How does a small protein hold on to a surface that is both oily and acidic? Exposed phenylalanines and leucines at this site lie among aspartates and glutamates, so a binder must cover hydrocarbon without stranding charged groups away from water.

The target is the polymerase beta nucleotidyltransferase domain-containing protein of [Limnothrix rosea] IAM M-220: MSLDSTQLYERLATSKDLISDFCRNWQITQLAIFGSVLRNDFRSDSDVDFLIVLSDNTHLSFSEFLDLEEQLSNLVKRDVDIIFVNDLERSENWIRRKHILETATVIYES

The starting design is a 70-residue helical minibinder: RRRYRYRLRRFRKRGQALEAYMRRLADTVGVSEDAIQEIRDLAREEPDPEVRRFYEAMAAFFEERLAAQQ

Computed backbone of the complex, before any changes:
């Protein structure tokens, strides 16, 4: 059973407009969620798993990475786990990344 | 203003996640002398010893990866 949009944004504790503003500010071209937030085993103490695609010209400093994580965590009122697709080059093969992308729900696309 | 120390501690407390987190951060940010210096500066200015130890661990991780590239 898949979640409808209303249930999803209720779980995320935020709005589509706030997500869009966040993504534009950080030059995110795609933001998706995956993992337990999409399933029936999502709990009040569950993290939210995010998949982020940054624009080709965007590079994050160490401080910017931490700020992005904190801002997203504050937006959804939960701890977050983030995978940045643009910068994945090691140990993870494209097959695993493709599987995550195929099961993820895109919530923002520029 | 850095409020991340509280959230970083909670995020880090997921047991086996610390090494994976450092690896992801290094992959995203890139390992360079500039990044290492930034992390060291953050550690130096951080009054909370638990957050400072996190920055120190991150700097050491980045240093090891940079050395392995050379």
């Amino acid at each position: 059973m898949s979640l409808d949009s209303t249930q999803l944004y209720e779980r995320l504790a935020t709005s589509k407009d706030l997500i869009s503003d966040f993504c534009r500010n950080w030059q995110i071209t795609q933001l998706a969620i995956f993992g337990s937030v999409l399933r029936n085993d999502f709990r009040s103490d569950s993290d939210v798993d995010f998949l982020i695609v940054l624009s080709d010209n965007t590079h994050l400093s160490f401080s910017e990475f931490l700020d992005l994580e904190e801002q997203l965590s504050n937006l959804v009122k939960r701890d977050v786990d983030i995978i940045f697709v643009n910068d994945l080059e090691r140990s993870e093969n494209w097959i695993r990344r493709k599987h995550i992308l195929e099961t993820a729900t895109v919530i923002y696309e520029s | 203003r850095r409020r991340y120390r509280y959230r970083l501690r909670r995020f880090r407390k997921r047991g086996q996640a610390l090494e994976a987190y450092m690896r992801r951060l290094a992959d995203t940010v890139g390992v360079s002398e500039d990044a290492i210096q930034e992390i060291r500066d953050l550690a130096r200015e951080e009054p909370d010893p638990e957050v400072r130890r996190f920055y120190e661990a991150m700097a050491a991780f980045f240093e090891e990866r940079l050395a392995a590239q050379q």

Every structure and outcome here is computed, and none is a laboratory measurement. Each mutant changes the binder and is compared with the reference, the best design so far.

## Mutant 1

Problem: Is p.Arg10Gln with p.Leu42Lys worth synthesizing on the grounds of tighter predicted binding?

Solution: Probably not; predicted binding is unchanged. In helix 1, Gln10 hydrogen-bonds to target Asp79, which arginine only grazed. In helix 3, Lys42 packs on target Phe62 as leucine did, and also on Ser63. Lysine's hydrocarbon stem may stand in for leucine.

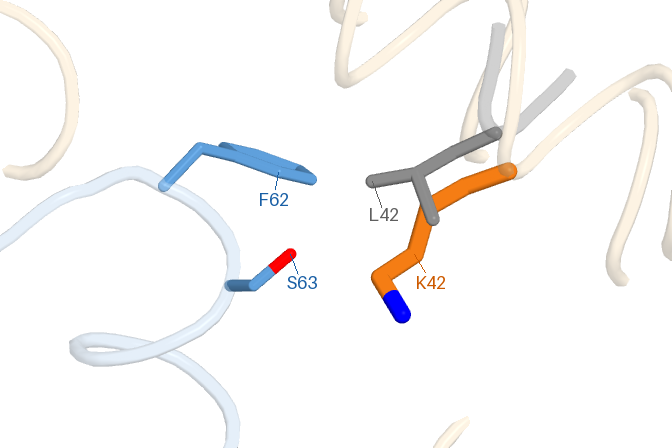
p.Leu42Lys beside target Phe62 and Ser63, with the old side chain gray, the new one orange and target residues blue. The close-ups each come from a single predicted structure, whose polar contacts are dashed; the text follows the consensus of the predictions, so the two can differ.

## Mutant 2

Problem: What is p.Tyr4Phe with p.Glu38Asp likely to do to binding?

Solution: Likely diminish it. The binder's Glu38, in helix 3, hydrogen-bonds to both backbone and side chain of target Ser63. Aspartate, one carbon shorter, loses those bonds and only brushes target Ser61. Phe4 also retains little of tyrosine's packing on target Leu66, so either change could be responsible.

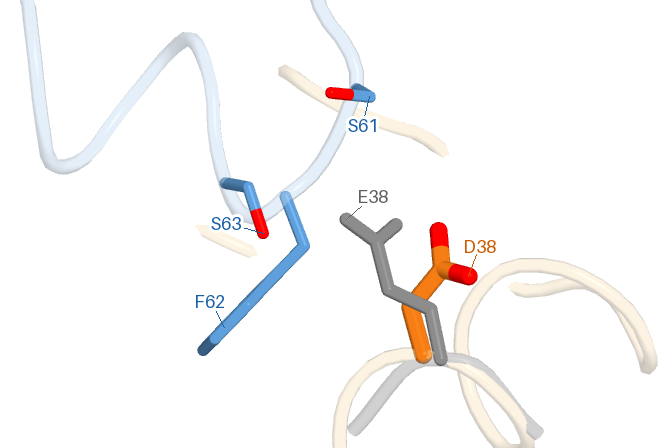
p.Glu38Asp with target Ser61, Phe62 and Ser63.

## Mutant 3

Problem: Is it true that p.Glu38Thr with p.Arg65Asp would leave predicted binding unaffected?

Solution: No, predicted binding drops steeply, and the complex cannot be modelled with confidence. Threonine probably lacks the reach to bond with target Ser63. The binder's Arg65 has no stable target contact, though reversing its charge could disturb helix 4.

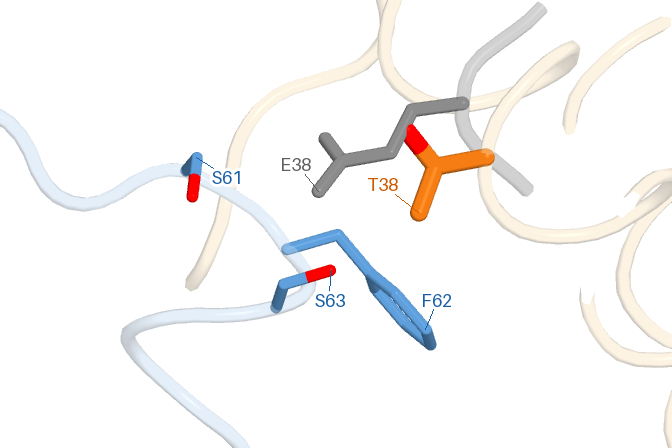
p.Glu38Thr with target Ser61, Phe62 and Ser63.

## Mutant 4

Problem: Say we engineer in p.Arg24Tyr and p.Leu42Ala. Gain, loss, or no real change?

Solution: A predicted loss. In helix 2, Tyr24 improves on arginine's glancing contacts, packing on target Phe65 and hydrogen-bonding to Glu69 and the Ile82 backbone. But Ala42 no longer reaches target Phe62, and binder Tyr21, Val29 and Tyr55 lose packing on target Glu69, Ser61 and Phe62, respectively. These losses apparently outweigh the gains.

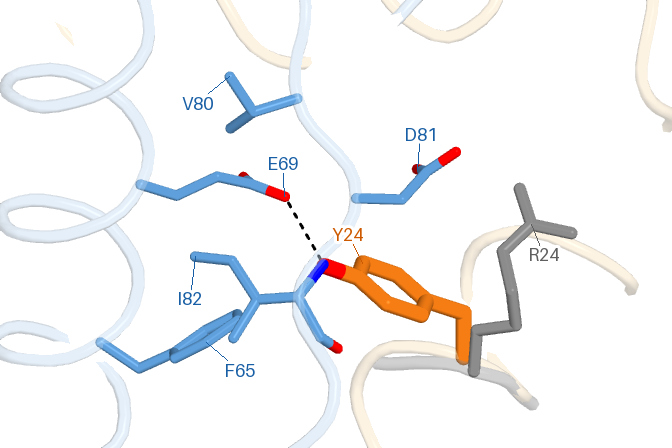
p.Arg24Tyr with target Phe65, Glu69 and Ile82, the old binder laid onto the new pose.

## Mutant 5

Problem: Does p.Arg14Lys with p.Arg24Met damage the interface?

Solution: No, binding is expected to hold. Lys14, in a binder loop, keeps arginine's salt bridge to target Asp81 but drops the one to Asp47. Met24 adds packing on target Phe65. The effects may cancel, or both may be small.

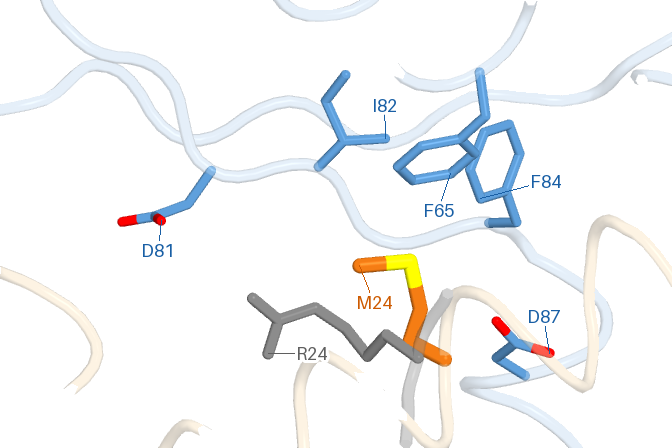
p.Arg24Met with target Phe65, Asp81 and Ile82.

## Mutant 6

Problem: Relative to the reference, is p.Tyr4Arg with p.Arg24Trp expected to bind more tightly or more loosely?

Solution: More loosely, by prediction. Arg4 gives up tyrosine's packing on target Leu66. Trp24 lies against target Phe65, but binder Tyr21 again loses its packing on target Glu69. Both large rings tried at position 24 come with this loss, suggesting that they crowd their neighbor.

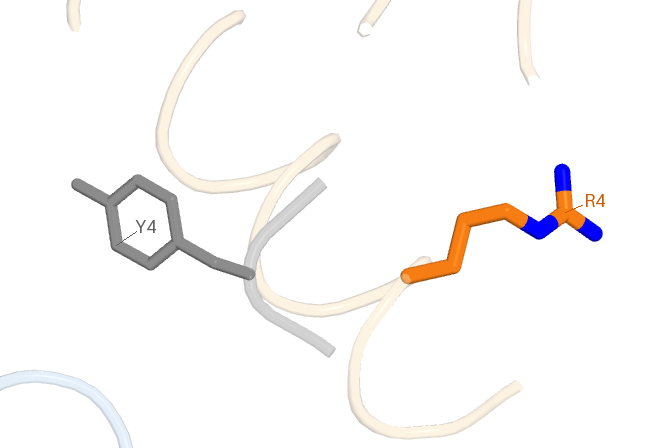
p.Tyr4Arg, with the old binder laid onto the new pose and no target residue near enough to draw.

## Mutant 7

Problem: Is p.Arg2Gln with p.Val29Gln predicted to have higher affinity, and so worth making?

Solution: No, it is predicted to bind far worse, and no reliable binding mode emerges. The binder's Val29, in helix 2, nestles against target Ser61, Phe62 and Phe65 while its backbone hydrogen-bonds to His59. A longer, polar amide plausibly suits that oily spot poorly. Binder Arg2 has no lasting contact to lose.

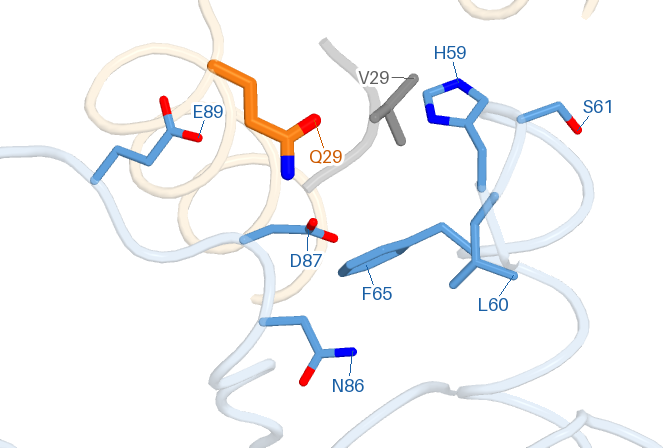
p.Val29Gln laid onto the reference pose, with target His59, Ser61 and Phe65.

## Mutant 8

Problem: What is p.Phe11Ala with p.Arg14Ser expected to do to binding?

Solution: Likely nothing. Neither phenylalanine nor alanine at binder position 11 steadily touches the target. Ser14 gives up the salt bridges to target Asp47 and Asp81, which therefore seem dispensable, perhaps because water competes well for exposed charges.

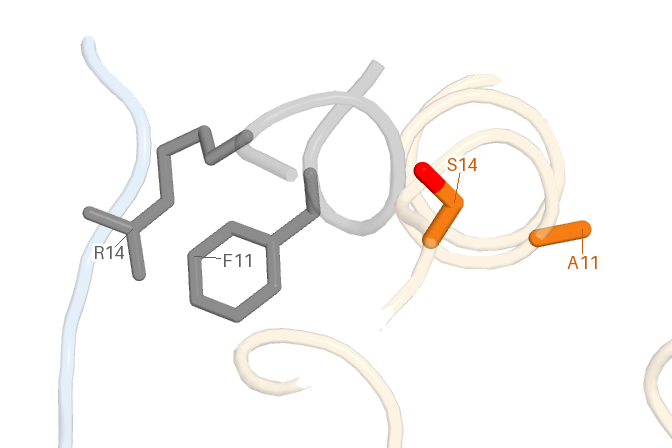
p.Arg14Ser and p.Phe11Ala, with the old binder laid onto the new pose and no target residue near enough to draw.

## Mutant 9

Problem: Would p.Arg2Leu with p.Val29Asn leave computed binding as it is?

Solution: No, expected binding falls sharply, leaving the binder's placement uncertain. Asparagine is nearer valine's size, yet would still put a polar amide against target Phe62 and Phe65. Binder position 2 changes again too, so position 29 remains only the likelier cause.

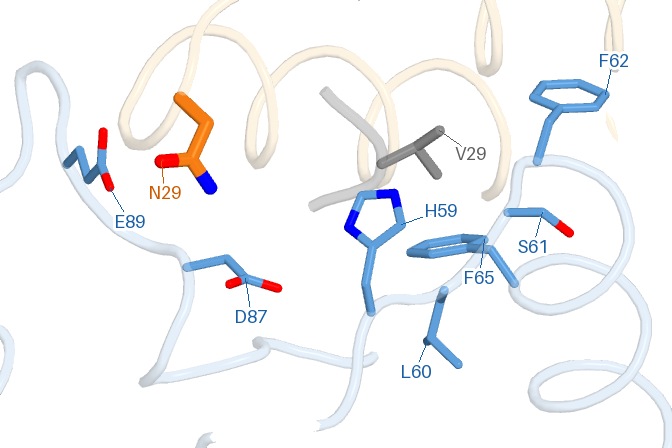
p.Val29Asn laid onto the reference pose, with target Ser61, Phe62 and Phe65.

## Mutant 10

Problem: Suppose we introduce p.Ile39Phe and p.Arg65Tyr. Gain, loss, or no real change?

Solution: A large predicted loss, with no trustworthy model of the complex. The binder's Ile39, in helix 3, packs on target Phe62, where a rigid ring may not fit despite being hydrophobic. An indirect effect of binder Tyr65 cannot be excluded.

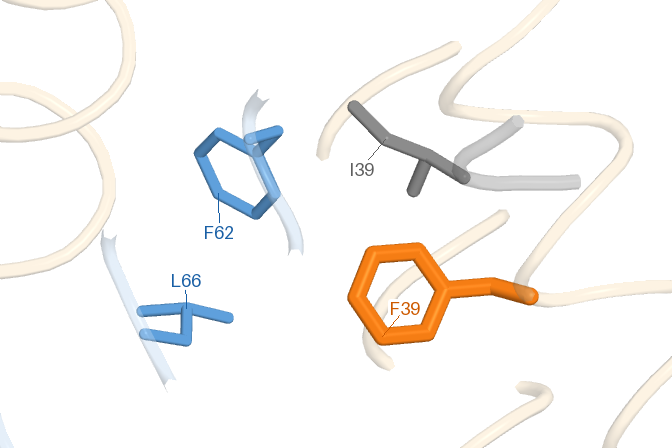
p.Ile39Phe with target Phe62 and Leu66.

## Mutant 11

Problem: Does the interface suffer under p.Phe11Tyr with p.Val29Ser?

Solution: Yes, predicted binding suffers badly, and no convincing arrangement is found. Serine is small, so excess bulk cannot explain all three substitutions of binder Val29. Each removes a nonpolar surface from target Phe62 and Phe65. Binder position 11, which lacks stable contacts and accepted alanine, is the weaker suspect.

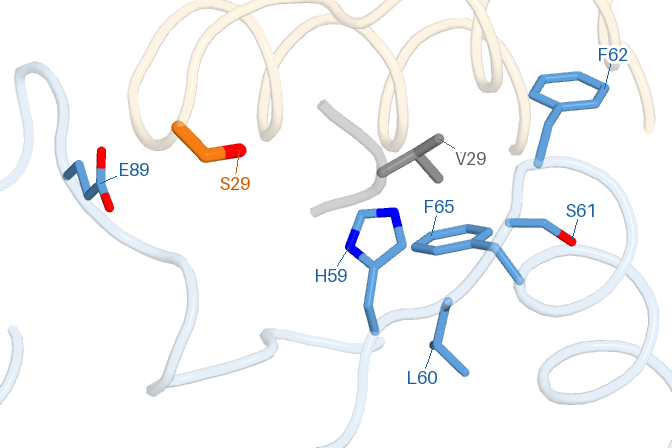
p.Val29Ser laid onto the reference pose, with target Ser61, Phe62 and Phe65.

## Mutant 12

Problem: Is p.Arg3Tyr with p.Phe54Asp predicted to make a tighter or a looser binder than the reference?

Solution: Looser, as modelled. Tyr3 trades arginine's salt bridge with target Glu70 for packing, and Asp54, in helix 4, loses a light touch on target Phe62. The binder shifts: its Arg10 pairs with target Asp79, and its own Phe62 meets target Phe62 while its Tyr55 loses that contact. Either change might drive the shift.

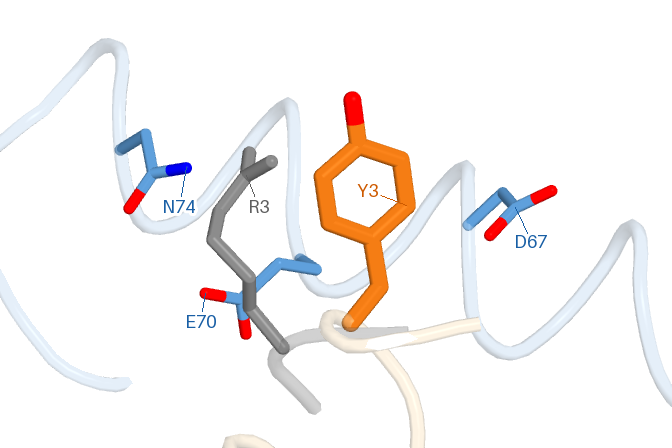
p.Arg3Tyr with target Asp67, Glu70 and Asn74.

## Mutant 13

Problem: Would p.Glu38Trp with p.Tyr55Arg be expected to repay synthesis with tighter binding?

Solution: No, it is predicted to bind much worse, and its position on the target is unresolved. Tryptophan cannot mimic glutamate's carboxylate at target Ser63, and Arg55 replaces a ring packed on target Phe62 with a charged chain. Both could contribute.

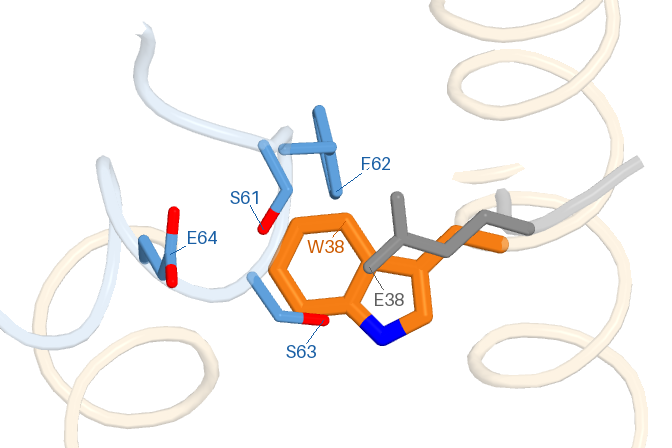
p.Glu38Trp laid onto the reference pose, with target Ser61, Phe62, Ser63 and Glu64.

## Mutant 14

Problem: What is p.Arg10Leu with p.Leu25Ala likely to do to binding?

Solution: Likely enhance it, so both changes enter the reference. Leu10 skims target Leu66 instead of Asp79. Ala25, in helix 2, keeps leucine's contact with target Phe65 but not Phe62. Binder Tyr6 gains a hydrogen bond to target Glu69, and binder Arg7 and Tyr21 gain packing on target Glu70 and Leu66, respectively. Binder Arg14 loses its bridge to target Asp81. The smaller alanine may let the helices settle more favorably, though neither change is tested alone.

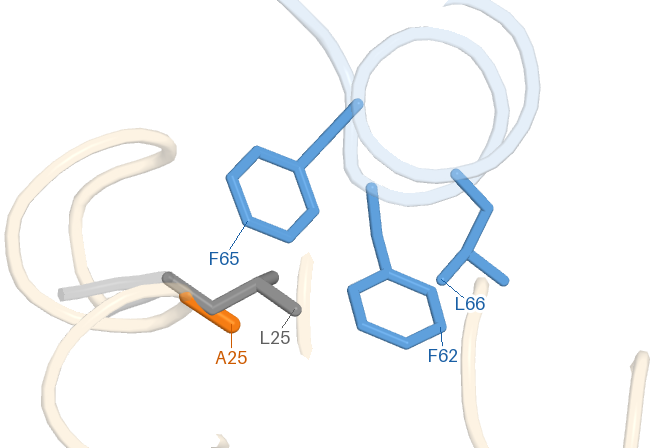
p.Leu25Ala with target Phe62, Phe65 and Leu66.

## Mutant 15

Problem: Is it true that p.Arg24Lys with p.Thr28Val would leave modelled binding unaffected?

Solution: No, predicted binding rises, and this mutant becomes the reference. Where arginine made only faint contacts, Lys24 packs on target Phe65, forms a salt bridge with Glu69 and hydrogen-bonds to the Ile82 backbone. Val28 keeps threonine's packing on target Phe65 and Phe84 but loses the hydrogen bonds to Asp87. Binder Asp27 now lies near that like charge, and binder Tyr6 stops packing on target Asp79. Lysine's fit, valine's greater hydrophobicity, or both may outweigh these costs.

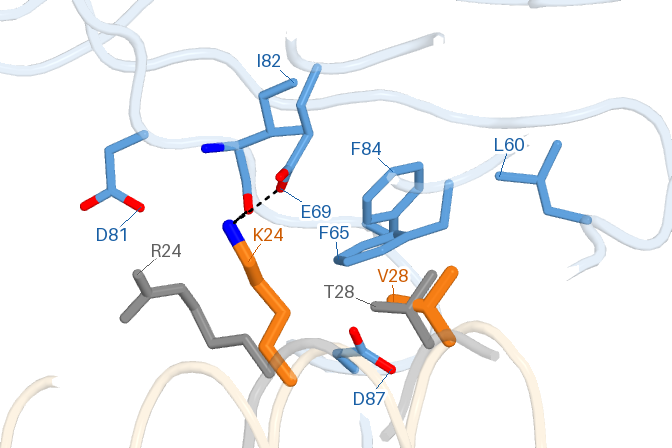
p.Thr28Val and p.Arg24Lys with target Phe65, Glu69, Ile82, Phe84 and Asp87.

## Mutant 16

Problem: Say we add p.Tyr21Leu and p.Glu38Leu. Gain, loss, or no real change?

Solution: A heavy predicted loss, without a dependable binding geometry. Binder Tyr21 packs on target Phe65, Leu66 and Glu69 and hydrogen-bonds to Glu69. Binder Glu38 bonds to the target's Phe62 and Ser63 backbone and Ser63 hydroxyl. Leucine side chains can make none of these hydrogen bonds, which may explain the result.

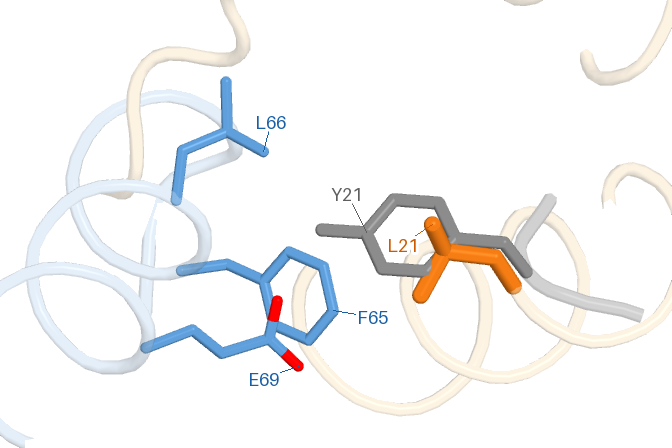
p.Tyr21Leu laid onto the reference pose, with target Phe65, Leu66 and Glu69.

## What the target wants

The best design is mutant 15, carrying p.Arg10Leu, p.Arg24Lys, p.Leu25Ala and p.Thr28Val, with a confidently modelled interface and better predicted binding than the start: RRRYRYRLRLFRKRGQALEAYMRKAADVVGVSEDAIQEIRDLAREEPDPEVRRFYEAMAAFFEERLAAQQ

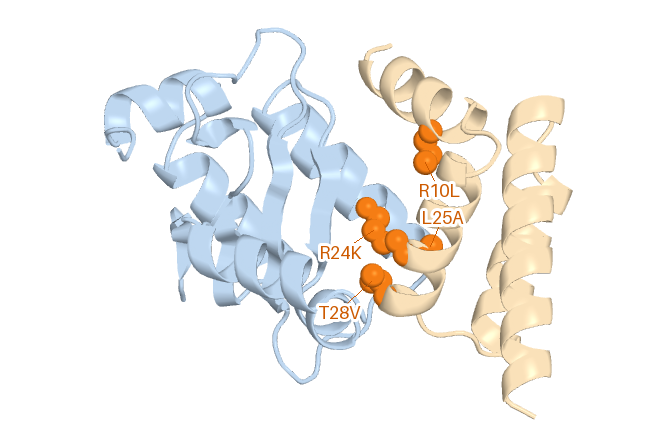
The final complex, target pale blue and binder pale orange, with changed side chains as orange spheres.

The predictions favor closely fitted nonpolar cover for two target rings. Target Phe62 takes binder Val29, Ile39, Leu42, Tyr55 and Met58, while target Phe65 takes binder Tyr21, Ala25, Val28 and Val29. Around them, they favor polar groups with the right reach: binder Glu38 at target Ser63, binder Tyr21 and Lys24 at target Glu69, and binder Arg3 and Arg7 at target Glu70. Binder position 14 appears forgiving, and position 42 accepts lysine.

Since the changes come in pairs, each warning is an inference. The predictions disfavor polar residues at binder position 29, replacing Glu38 or Tyr4, large rings at 24 or 39, and alanine at 42.